# Minibinder mutations against YtxJ

The target was the bacillithiol system redox-active protein YtxJ from Acidobacteriota.

Target sequence: MKAQFKEFYEVEKLEELFKASHNKPVVFFKHSMTCPISKNVLREIAEVDSEIWLMVVQDARKVSNAFAEKTGIKHESPQTVVIKDGKPIYNASHYDATASDVESVISEFEAVK

Starting binder sequence: SAEEKFASYLQSLEDIRVAYRILKKMLRDDPGMADFTRANIAEAERQFRITLMAAIAHARANGLEGLFHLIPYSP

Predicted complex (target, then binder):
């Protein structure tokens, strides 16, 4: 497991992370503890060498809803979203998300800075 | 609040229902993974039953029986 998973629960933290996305890509993952697809994709995403900001929907429903409202991205679980400059640059739900794709997106945008 | 927790149960049930549909499609489309997919279907069915029972119990404990019509009773 290469990922540094960091849970958060507050909309204020979400706003801070969106501001931080102007410096480097920020990776978000929506996880459902009761969904076997979510558990399987979490294992896949754990291979990404990055901080990953985790919204466990059972415990973080308020911030998960705020994320959907802020981005205009329909809630799904699991859902992997990478934000850069306050905007989604990668959005994949369920098995569409792979560690390779996420690493490629991070690398592409980090190389520009 | 008791209502917010009930809504969270409903969201969890819907997330499992979506997963269930995806897994059923995978079972049809990828027979080489059938054993893995069947195991995940069985787990989705188990989690649905557990979550359903928890939602019903929570509603009863909190006087929310008027909301039973919102509960999806199958995946």
């Amino acid at each position: 497991m290469k990922a540094q998973f960091k849970e958060f629960y507050e909309v204020e933290k979400l706003e801070e992370l969106f501001k931080a996305s102007h410096n480097k890509p920020v990776v978000f993952f929506k996880h459902s503890m009761t969904c076997p697809i979510s558990k399987n994709v979490l294992r896949e995403i754990a291979e990404v060498d990055s901080e990953i900001w985790l919204m466990v929907v059972q415990d973080a429903r308020k911030v998960s809803n705020a994320f959907a409202e802020k981005t205009g991205i329909k809630h799904e679980s699991p859902q992997t979203v990478v934000i850069k400059d306050g905007k989604p640059i990668y959005n994949a739900s369920h098995y569409d998300a792979t560690a390779s794709d996420v690493e490629s997106v991070i690398s592409e945008f980090e190389a520009v800075k | 609040s008791a209502e917010e927790k009930f809504a969270s149960y409903l969201q969890s049930l819907e997330d499992i229902r979506v997963a269930y549909r995806i897994l059923k499609k995978m079972l049809r489309d990828d027979p080489g993974m059938a054993d893995f997919t069947r195991a995940n279907i069985a787990e989705a069915e188990r989690q649905f039953r557990i979550t359903l029972m928890a939602a019903i119990a929570h509603a009863r404990a909190n006087g929310l029986e008027g909301l039973f019509h919102l509960i999806p009773y199958s995946p």

All structures were modelled, and every effect on binding is a prediction rather than a measurement.

## Helix 2 and the beginning of helix 1

Trial 1 made Asn40Lys in the starting binder, whose helix 2 Asn40 lay against target Pro36 and hydrogen-bonded to the target's own Asn40. The predicted complex was weaker, so the starting binder remained the parent, the design on which each trial was built. The variant had no reliable placement, perhaps because a charged amine substituted poorly for the amide.

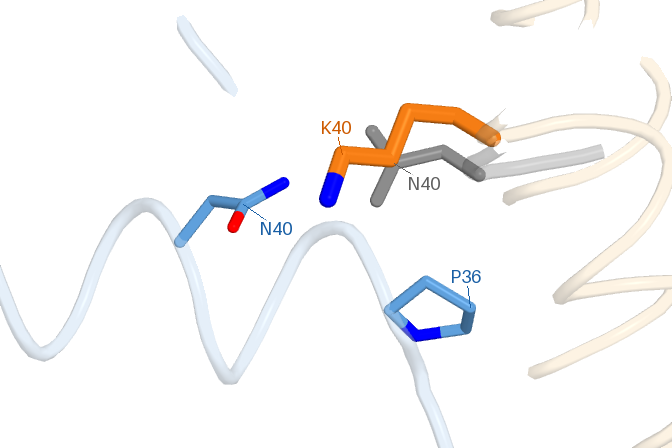
Binder Asn40Lys near target Pro36 and Asn40, with the old side chain gray, the new one orange and target residues blue. Dashes in these pictures mark polar contacts in a single prediction; the text follows the consensus of the predictions, so the two can differ.

Trial 2 made Ala7Tyr in helix 1, where the alanine only grazed target Arg61. The modelled variant seemed no different as a binder and was not kept. Tyrosine also just brushed Arg61, so its ring apparently added little.

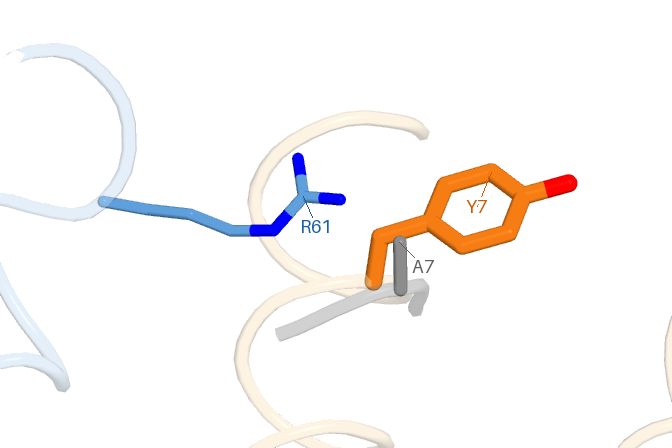
Binder Ala7Tyr near target Arg61.

Trial 3 combined Glu4Asp in helix 1 with Thr51Ala in helix 2, whose original residues made glancing contact with target Arg61 and Thr34, respectively. Predicted binding was reduced, and both were dropped. The binder's position became uncertain, which such marginal contacts did not explain.

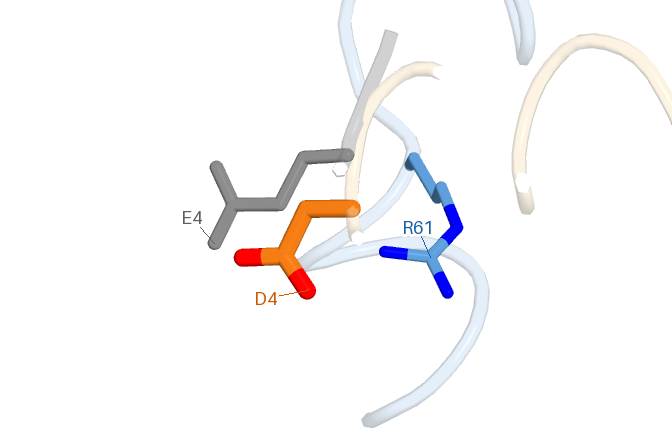
Binder Glu4Asp near target Arg61.

Trial 4 paired Asp15Lys with Asn40Asp. Binder Asp15, in helix 1, had hydrogen-bonded to target His75, while binder Asn40 met target Pro36 and Asn40. The association was expected to weaken, and the parent stayed. No dependable binding arrangement emerged, and either charge change could have been responsible.

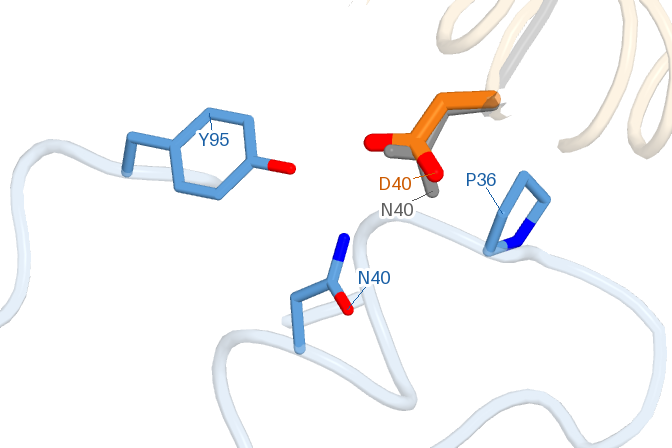
Binder Asn40Asp, overlaid on the parent's pose, with target Pro36, Asn40 and Tyr95.

Trial 5 made Asn40Gln, again replacing the binder amide that met target Pro36 and Asn40. It was predicted to be highly beneficial, and the variant became the parent. Glutamine preserved those contacts and also packed against and hydrogen-bonded to target Tyr95. Binder Phe36 newly met target Asn40, and binder Glu43 met target Pro36. An extra methylene probably gave the amide more reach without the charge of lysine or aspartate.

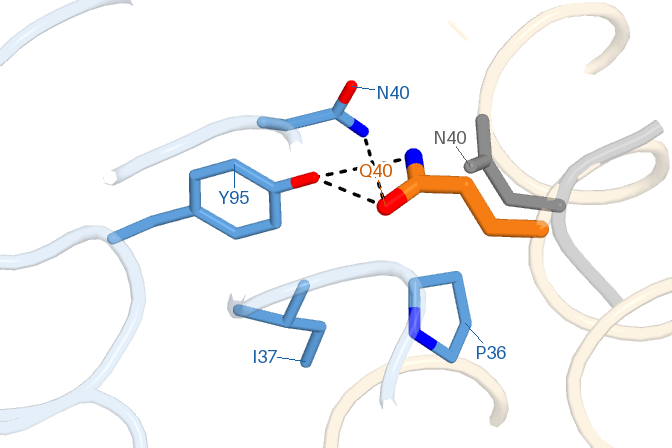
Binder Asn40Gln among target Pro36, Ile37, Asn40 and Tyr95.

## Helix 1 along target Arg61, His75 and Ile37

Trial 6 made Gln11Ser, where the binder's glutamine rested against target His75. The variant was a weaker predicted hit than the parent and was set aside. Serine hydrogen-bonded to target Arg61 but gave up the His75 packing, probably because it was too short.

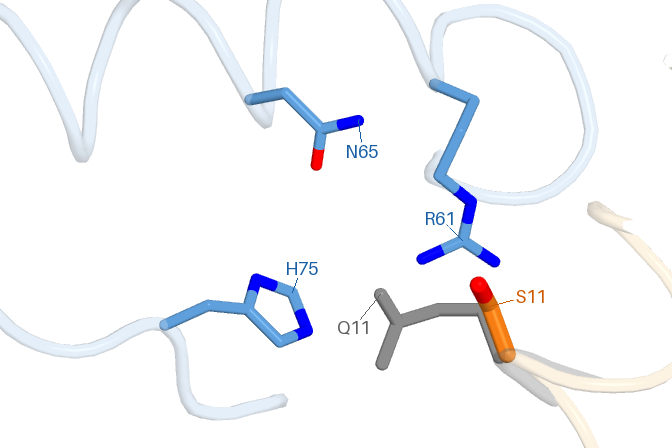
Binder Gln11Ser with target Arg61, Asn65 and His75.

Trial 7 made Ser8Asn, at a serine that skimmed target Val57, Gln58 and Arg61. The computed complex was much weaker, leaving the parent unchanged. Asparagine packed against Arg61, but binder Gln11 lost its hold on target His75. As in trial 6, an Arg61 contact seemed a poor exchange for that packing.

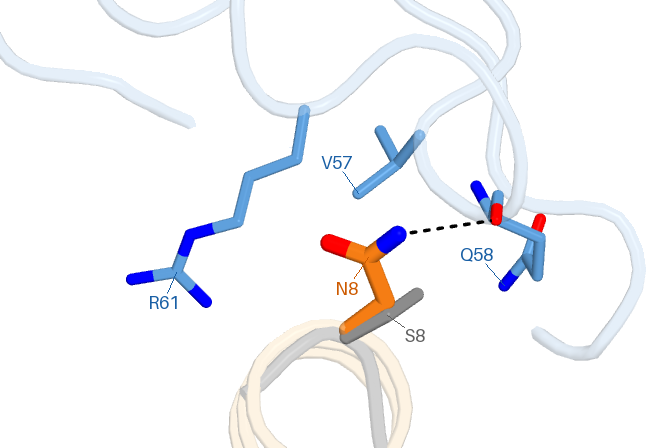
Binder Ser8Asn with target Val57, Gln58 and Arg61.

Trial 8 combined Ala19Ser with Phe48His. Binder Ala19 sat against target Ile37, while Phe48, in helix 2, had no consistent target contact. Predicted binding fell sharply, and neither was retained. Ser19 still met Ile37, His48 made no lasting contact, and binder Gln11 gained packing on target Arg61. A hydroxyl may have suited the nonpolar Ile37 poorly, or losing Phe48 may have unsettled the binder's fold.

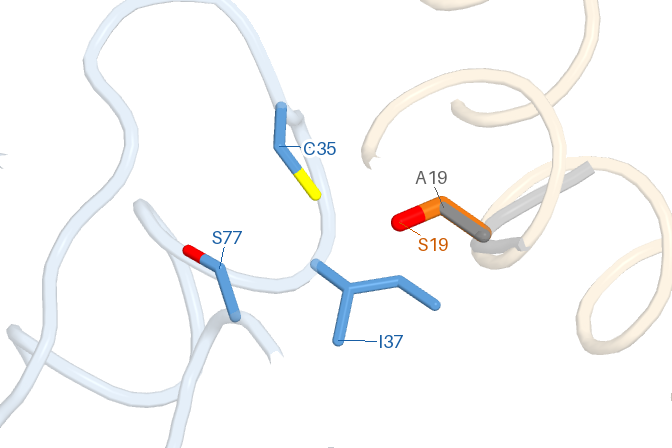
Binder Ala19Ser with target Cys35, Ile37 and Ser77.

Trial 9 paired Ser8Asn with Ser12Asp. Binder Ser8 lightly touched target Val57, Gln58 and Arg61, and Ser12 hydrogen-bonded to Gln58. Binding was expected to strengthen, and both mutations entered the parent. Asp12 kept the Gln58 bond and formed a salt bridge with Arg61, which also packed against binder Asn8 and hydrogen-bonded to binder Gln11. Since Ser8Asn alone had fared badly, the carboxylate at 12 apparently made the difference, although it was never tried without Asn8.

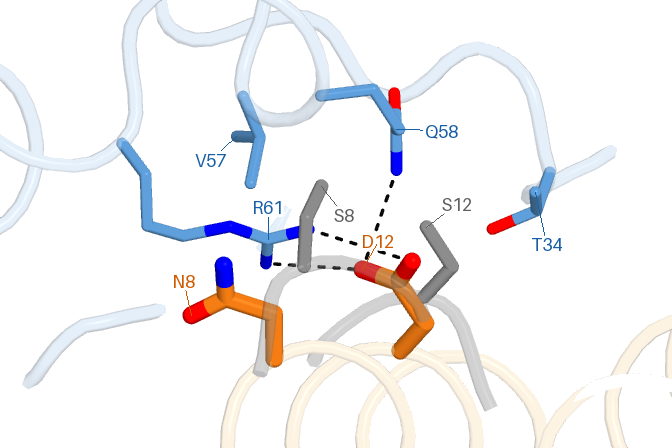
Binder Ser12Asp and Ser8Asn with target Thr34, Val57, Gln58 and Arg61.

Trial 10 combined Asp15Pro with Ile16Thr, replacing the hydrogen-bond partner of target His75 and a side chain lying on target Thr34. The pair was predicted to be severely detrimental and was discarded. Pro15 only brushed target Cys35 and Ser77, and Thr16 hydrogen-bonded to the Thr34 backbone. Binder Asn8 and Asp12 added contacts, but Gln11 lost its packing on target His75, and Gln40 on target Pro36. Proline may have distorted the helix besides removing the His75 bond, though its effect was not isolated.

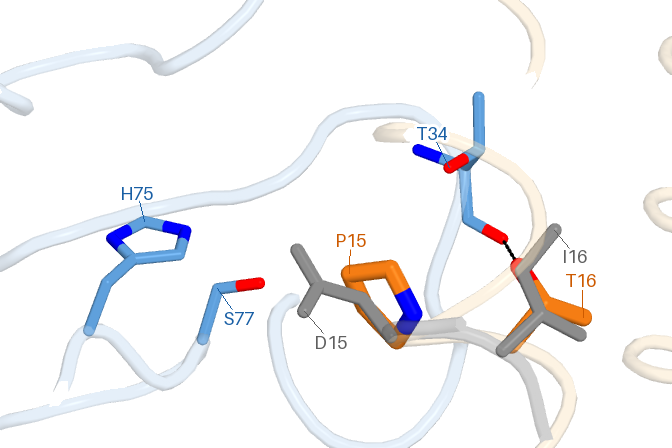
Binder Asp15Pro and Ile16Thr with target Thr34, His75 and Ser77.

Trial 11 paired Ala19Ile with Glu43Met, at binder positions touching target Ile37 and Pro36, respectively. The variant was a far weaker predicted hit and was not carried forward. Met43 still met Pro36, while Ile19 spread across target Cys35, Pro36, Ile37 and His94. However, binder Ile22, Phe36 and Gln40 lost packing on target Ile37, Asn40 and Pro36, respectively. The larger residue at 19 may have wedged the surfaces apart, although Met43 could have contributed.

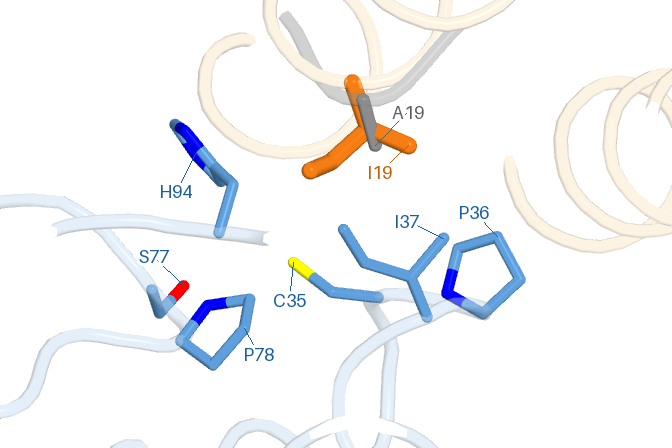
Binder Ala19Ile with target Cys35, Pro36, Ile37 and His94.

Trial 12 made Asp15Asn, changing only the binder residue that hydrogen-bonded to target His75. The modelled complex was much weaker, so Asp15 stayed. Asparagine bonded to target Ser77 instead. Because the two side chains are similar in size, this suggested that the carboxylate itself mattered for engaging His75, consistent with the earlier lysine and proline variants.

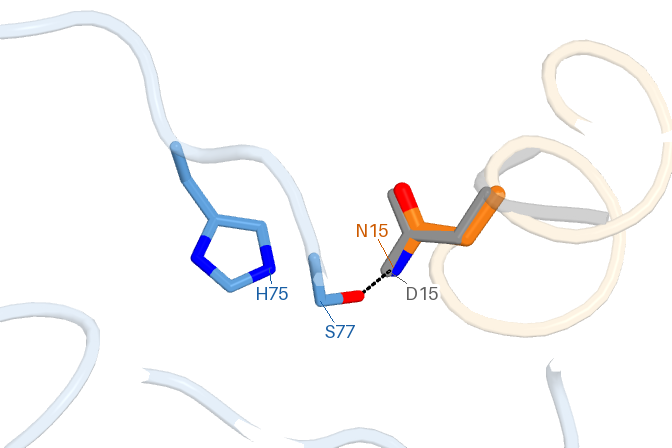
Binder Asp15Asn with target His75 and Ser77.

## Both helices and the binder's C-terminal loop

Trial 13 combined Asn8Leu with Phe36Leu. Binder Asn8 leaned on target Arg61, and Phe36, in helix 2, on target Asn40 and Tyr95. The variant seemed a far weaker binder in the model and was dropped. It could not be placed reliably, possibly from losing either the polar group beside Arg61 or the aromatic ring beside Tyr95.

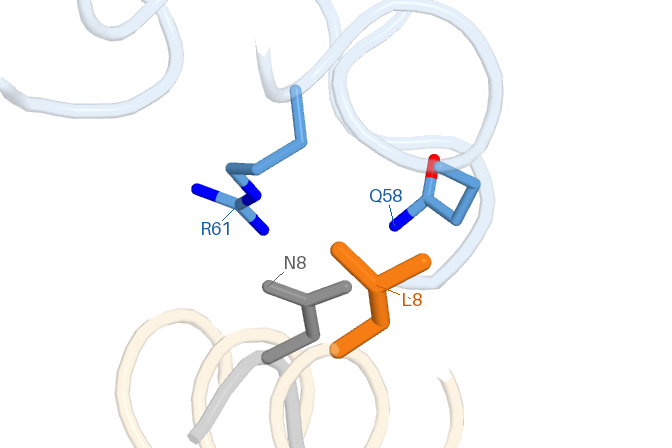
Binder Asn8Leu with target Gln58 and Arg61.

Trial 14 made Ala19Tyr alone, where the binder's methyl group met target Ile37. Predicted binding was greatly reduced, and alanine remained. No credible complex was found, most likely because this close approach to the target left no room for a ring.

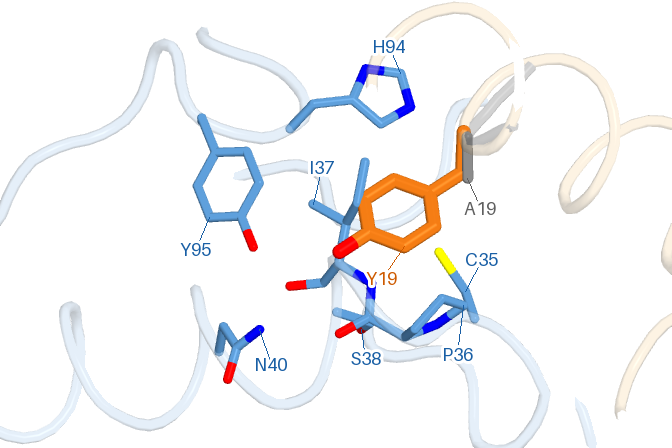
Binder Ala19Tyr, overlaid on the parent's pose, with target Cys35, Pro36, Ile37, His94 and Tyr95.

Trial 15 paired Ala19Val with Phe36Val, altering the binder's contact with target Ile37 and its contacts with target Asn40 and Tyr95. The association was expected to weaken greatly, and the parent stood. The binding arrangement was again unresolved. Crowding at 19 or lost aromatic packing at 36 could each account for this, and β-branched valine is also a modest helix former.

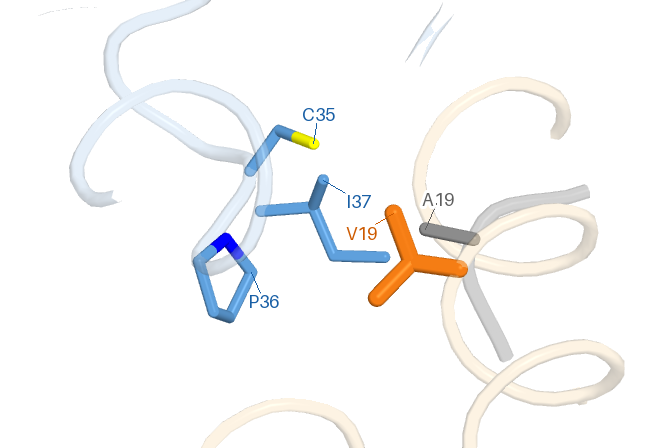
Binder Ala19Val with target Cys35, Pro36 and Ile37.

Trial 16 combined Asn8Asp with Leu23Met in helix 1, where the old residues packed against target Arg61 and Ile37, respectively. The pair was predicted to be about neutral and was not adopted. Both contacts persisted, Asp8 added a salt bridge to Arg61, and binder Asp12 packed against target Gln58, but binder Phe36 slipped off target Asn40. The gains may have offset the loss, or Arg61 may already have been well served by Asp12.

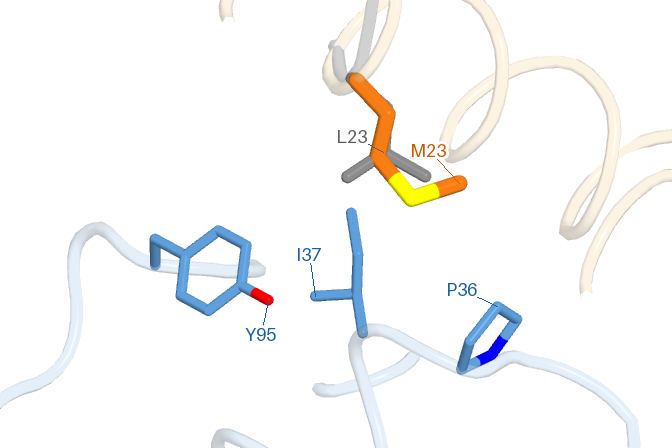
Binder Leu23Met with target Pro36, Ile37 and Tyr95.

Trial 17 made Ser74His in the binder's C-terminal loop, which had no sustained target contact at this position. The variant was a comparable predicted hit, and the parent was retained. Binder Asp12 gained packing on target Gln58, but the histidine stayed clear of the target, which probably explained the lack of effect.

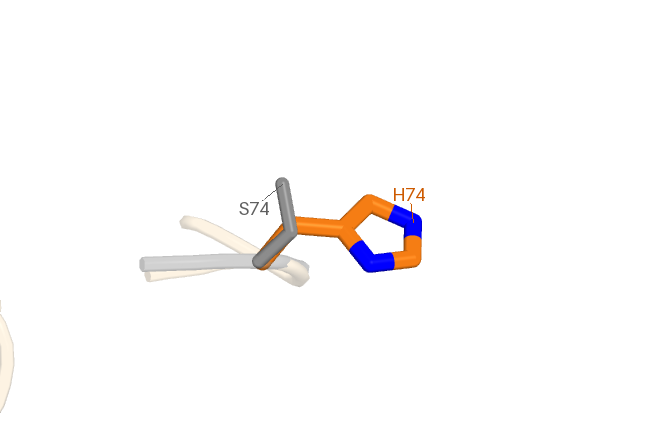
Binder Ser74His, with no target residue close enough to draw.

Trial 18 made Ala44Ile in helix 2, where the alanine faced target Pro36. The computed complex was much weaker, and the mutation was rejected. Isoleucine still touched Pro36, but binder Gln11 exchanged its packing on target His75 for packing on Arg61. The added bulk may have shifted the binder enough to disturb helix 1.

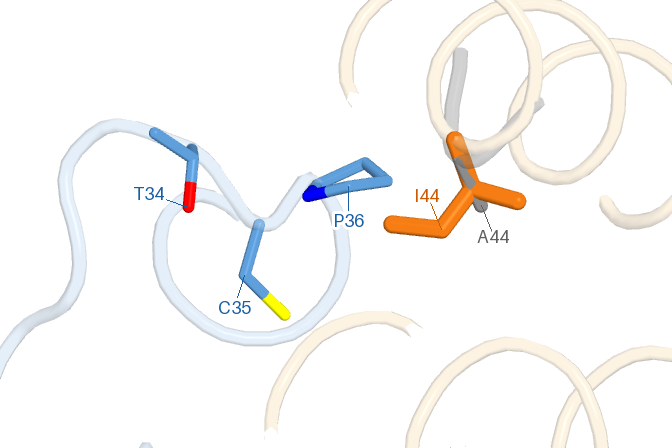
Binder Ala44Ile with target Thr34, Cys35 and Pro36.

## What the target favors

The best design came from trial 9 and carried Ser8Asn, Ser12Asp and Asn40Gln. It had a confidently modelled interface and was predicted to bind far better than the starting binder.

Final binder sequence: SAEEKFANYLQDLEDIRVAYRILKKMLRDDPGMADFTRAQIAEAERQFRITLMAAIAHARANGLEGLFHLIPYSP

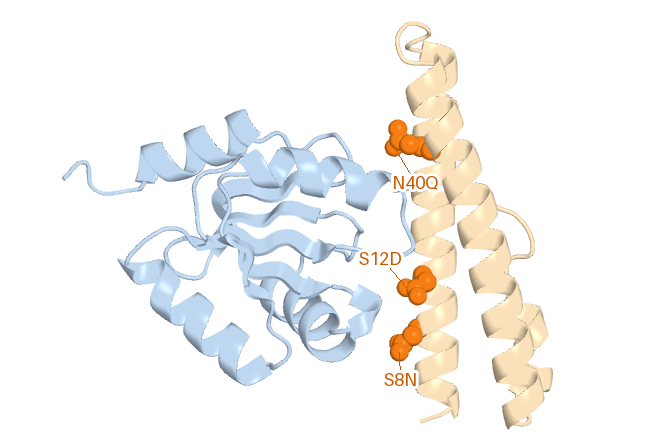
The final complex, with the target pale blue, the binder pale orange and side chains that differ from the start as orange spheres.

On helix 1, the predictions favored a carboxylate at binder position 12 for target Gln58 and Arg61, another at 15 for target His75, and a glutamine at 11 long enough to meet both His75 and Arg61. Asn8 was supported only alongside Asp12. Binder Ile16, Ala19, Ile22, Leu23 and Met26 supplied nonpolar packing across target Thr34, Ile37, His94 and Tyr95, though not all were tested individually.

On helix 2, the predictions favored the long, neutral amide of Gln40, reaching target Pro36, Asn40 and Tyr95. Binder Phe36 added aromatic packing beside it, while Glu43 and Ala44 covered target Pro36 and Gln47 met target Thr34.

The models argued against enlarging binder Ala19 or Ala44, putting charge at 40, replacing Asp15, or sacrificing Gln11's packing on target His75. Replacing Phe36 also looked risky, although it was only tried in pairs. Extra contacts at a mutated position tended not to improve predicted binding when they displaced existing ones elsewhere.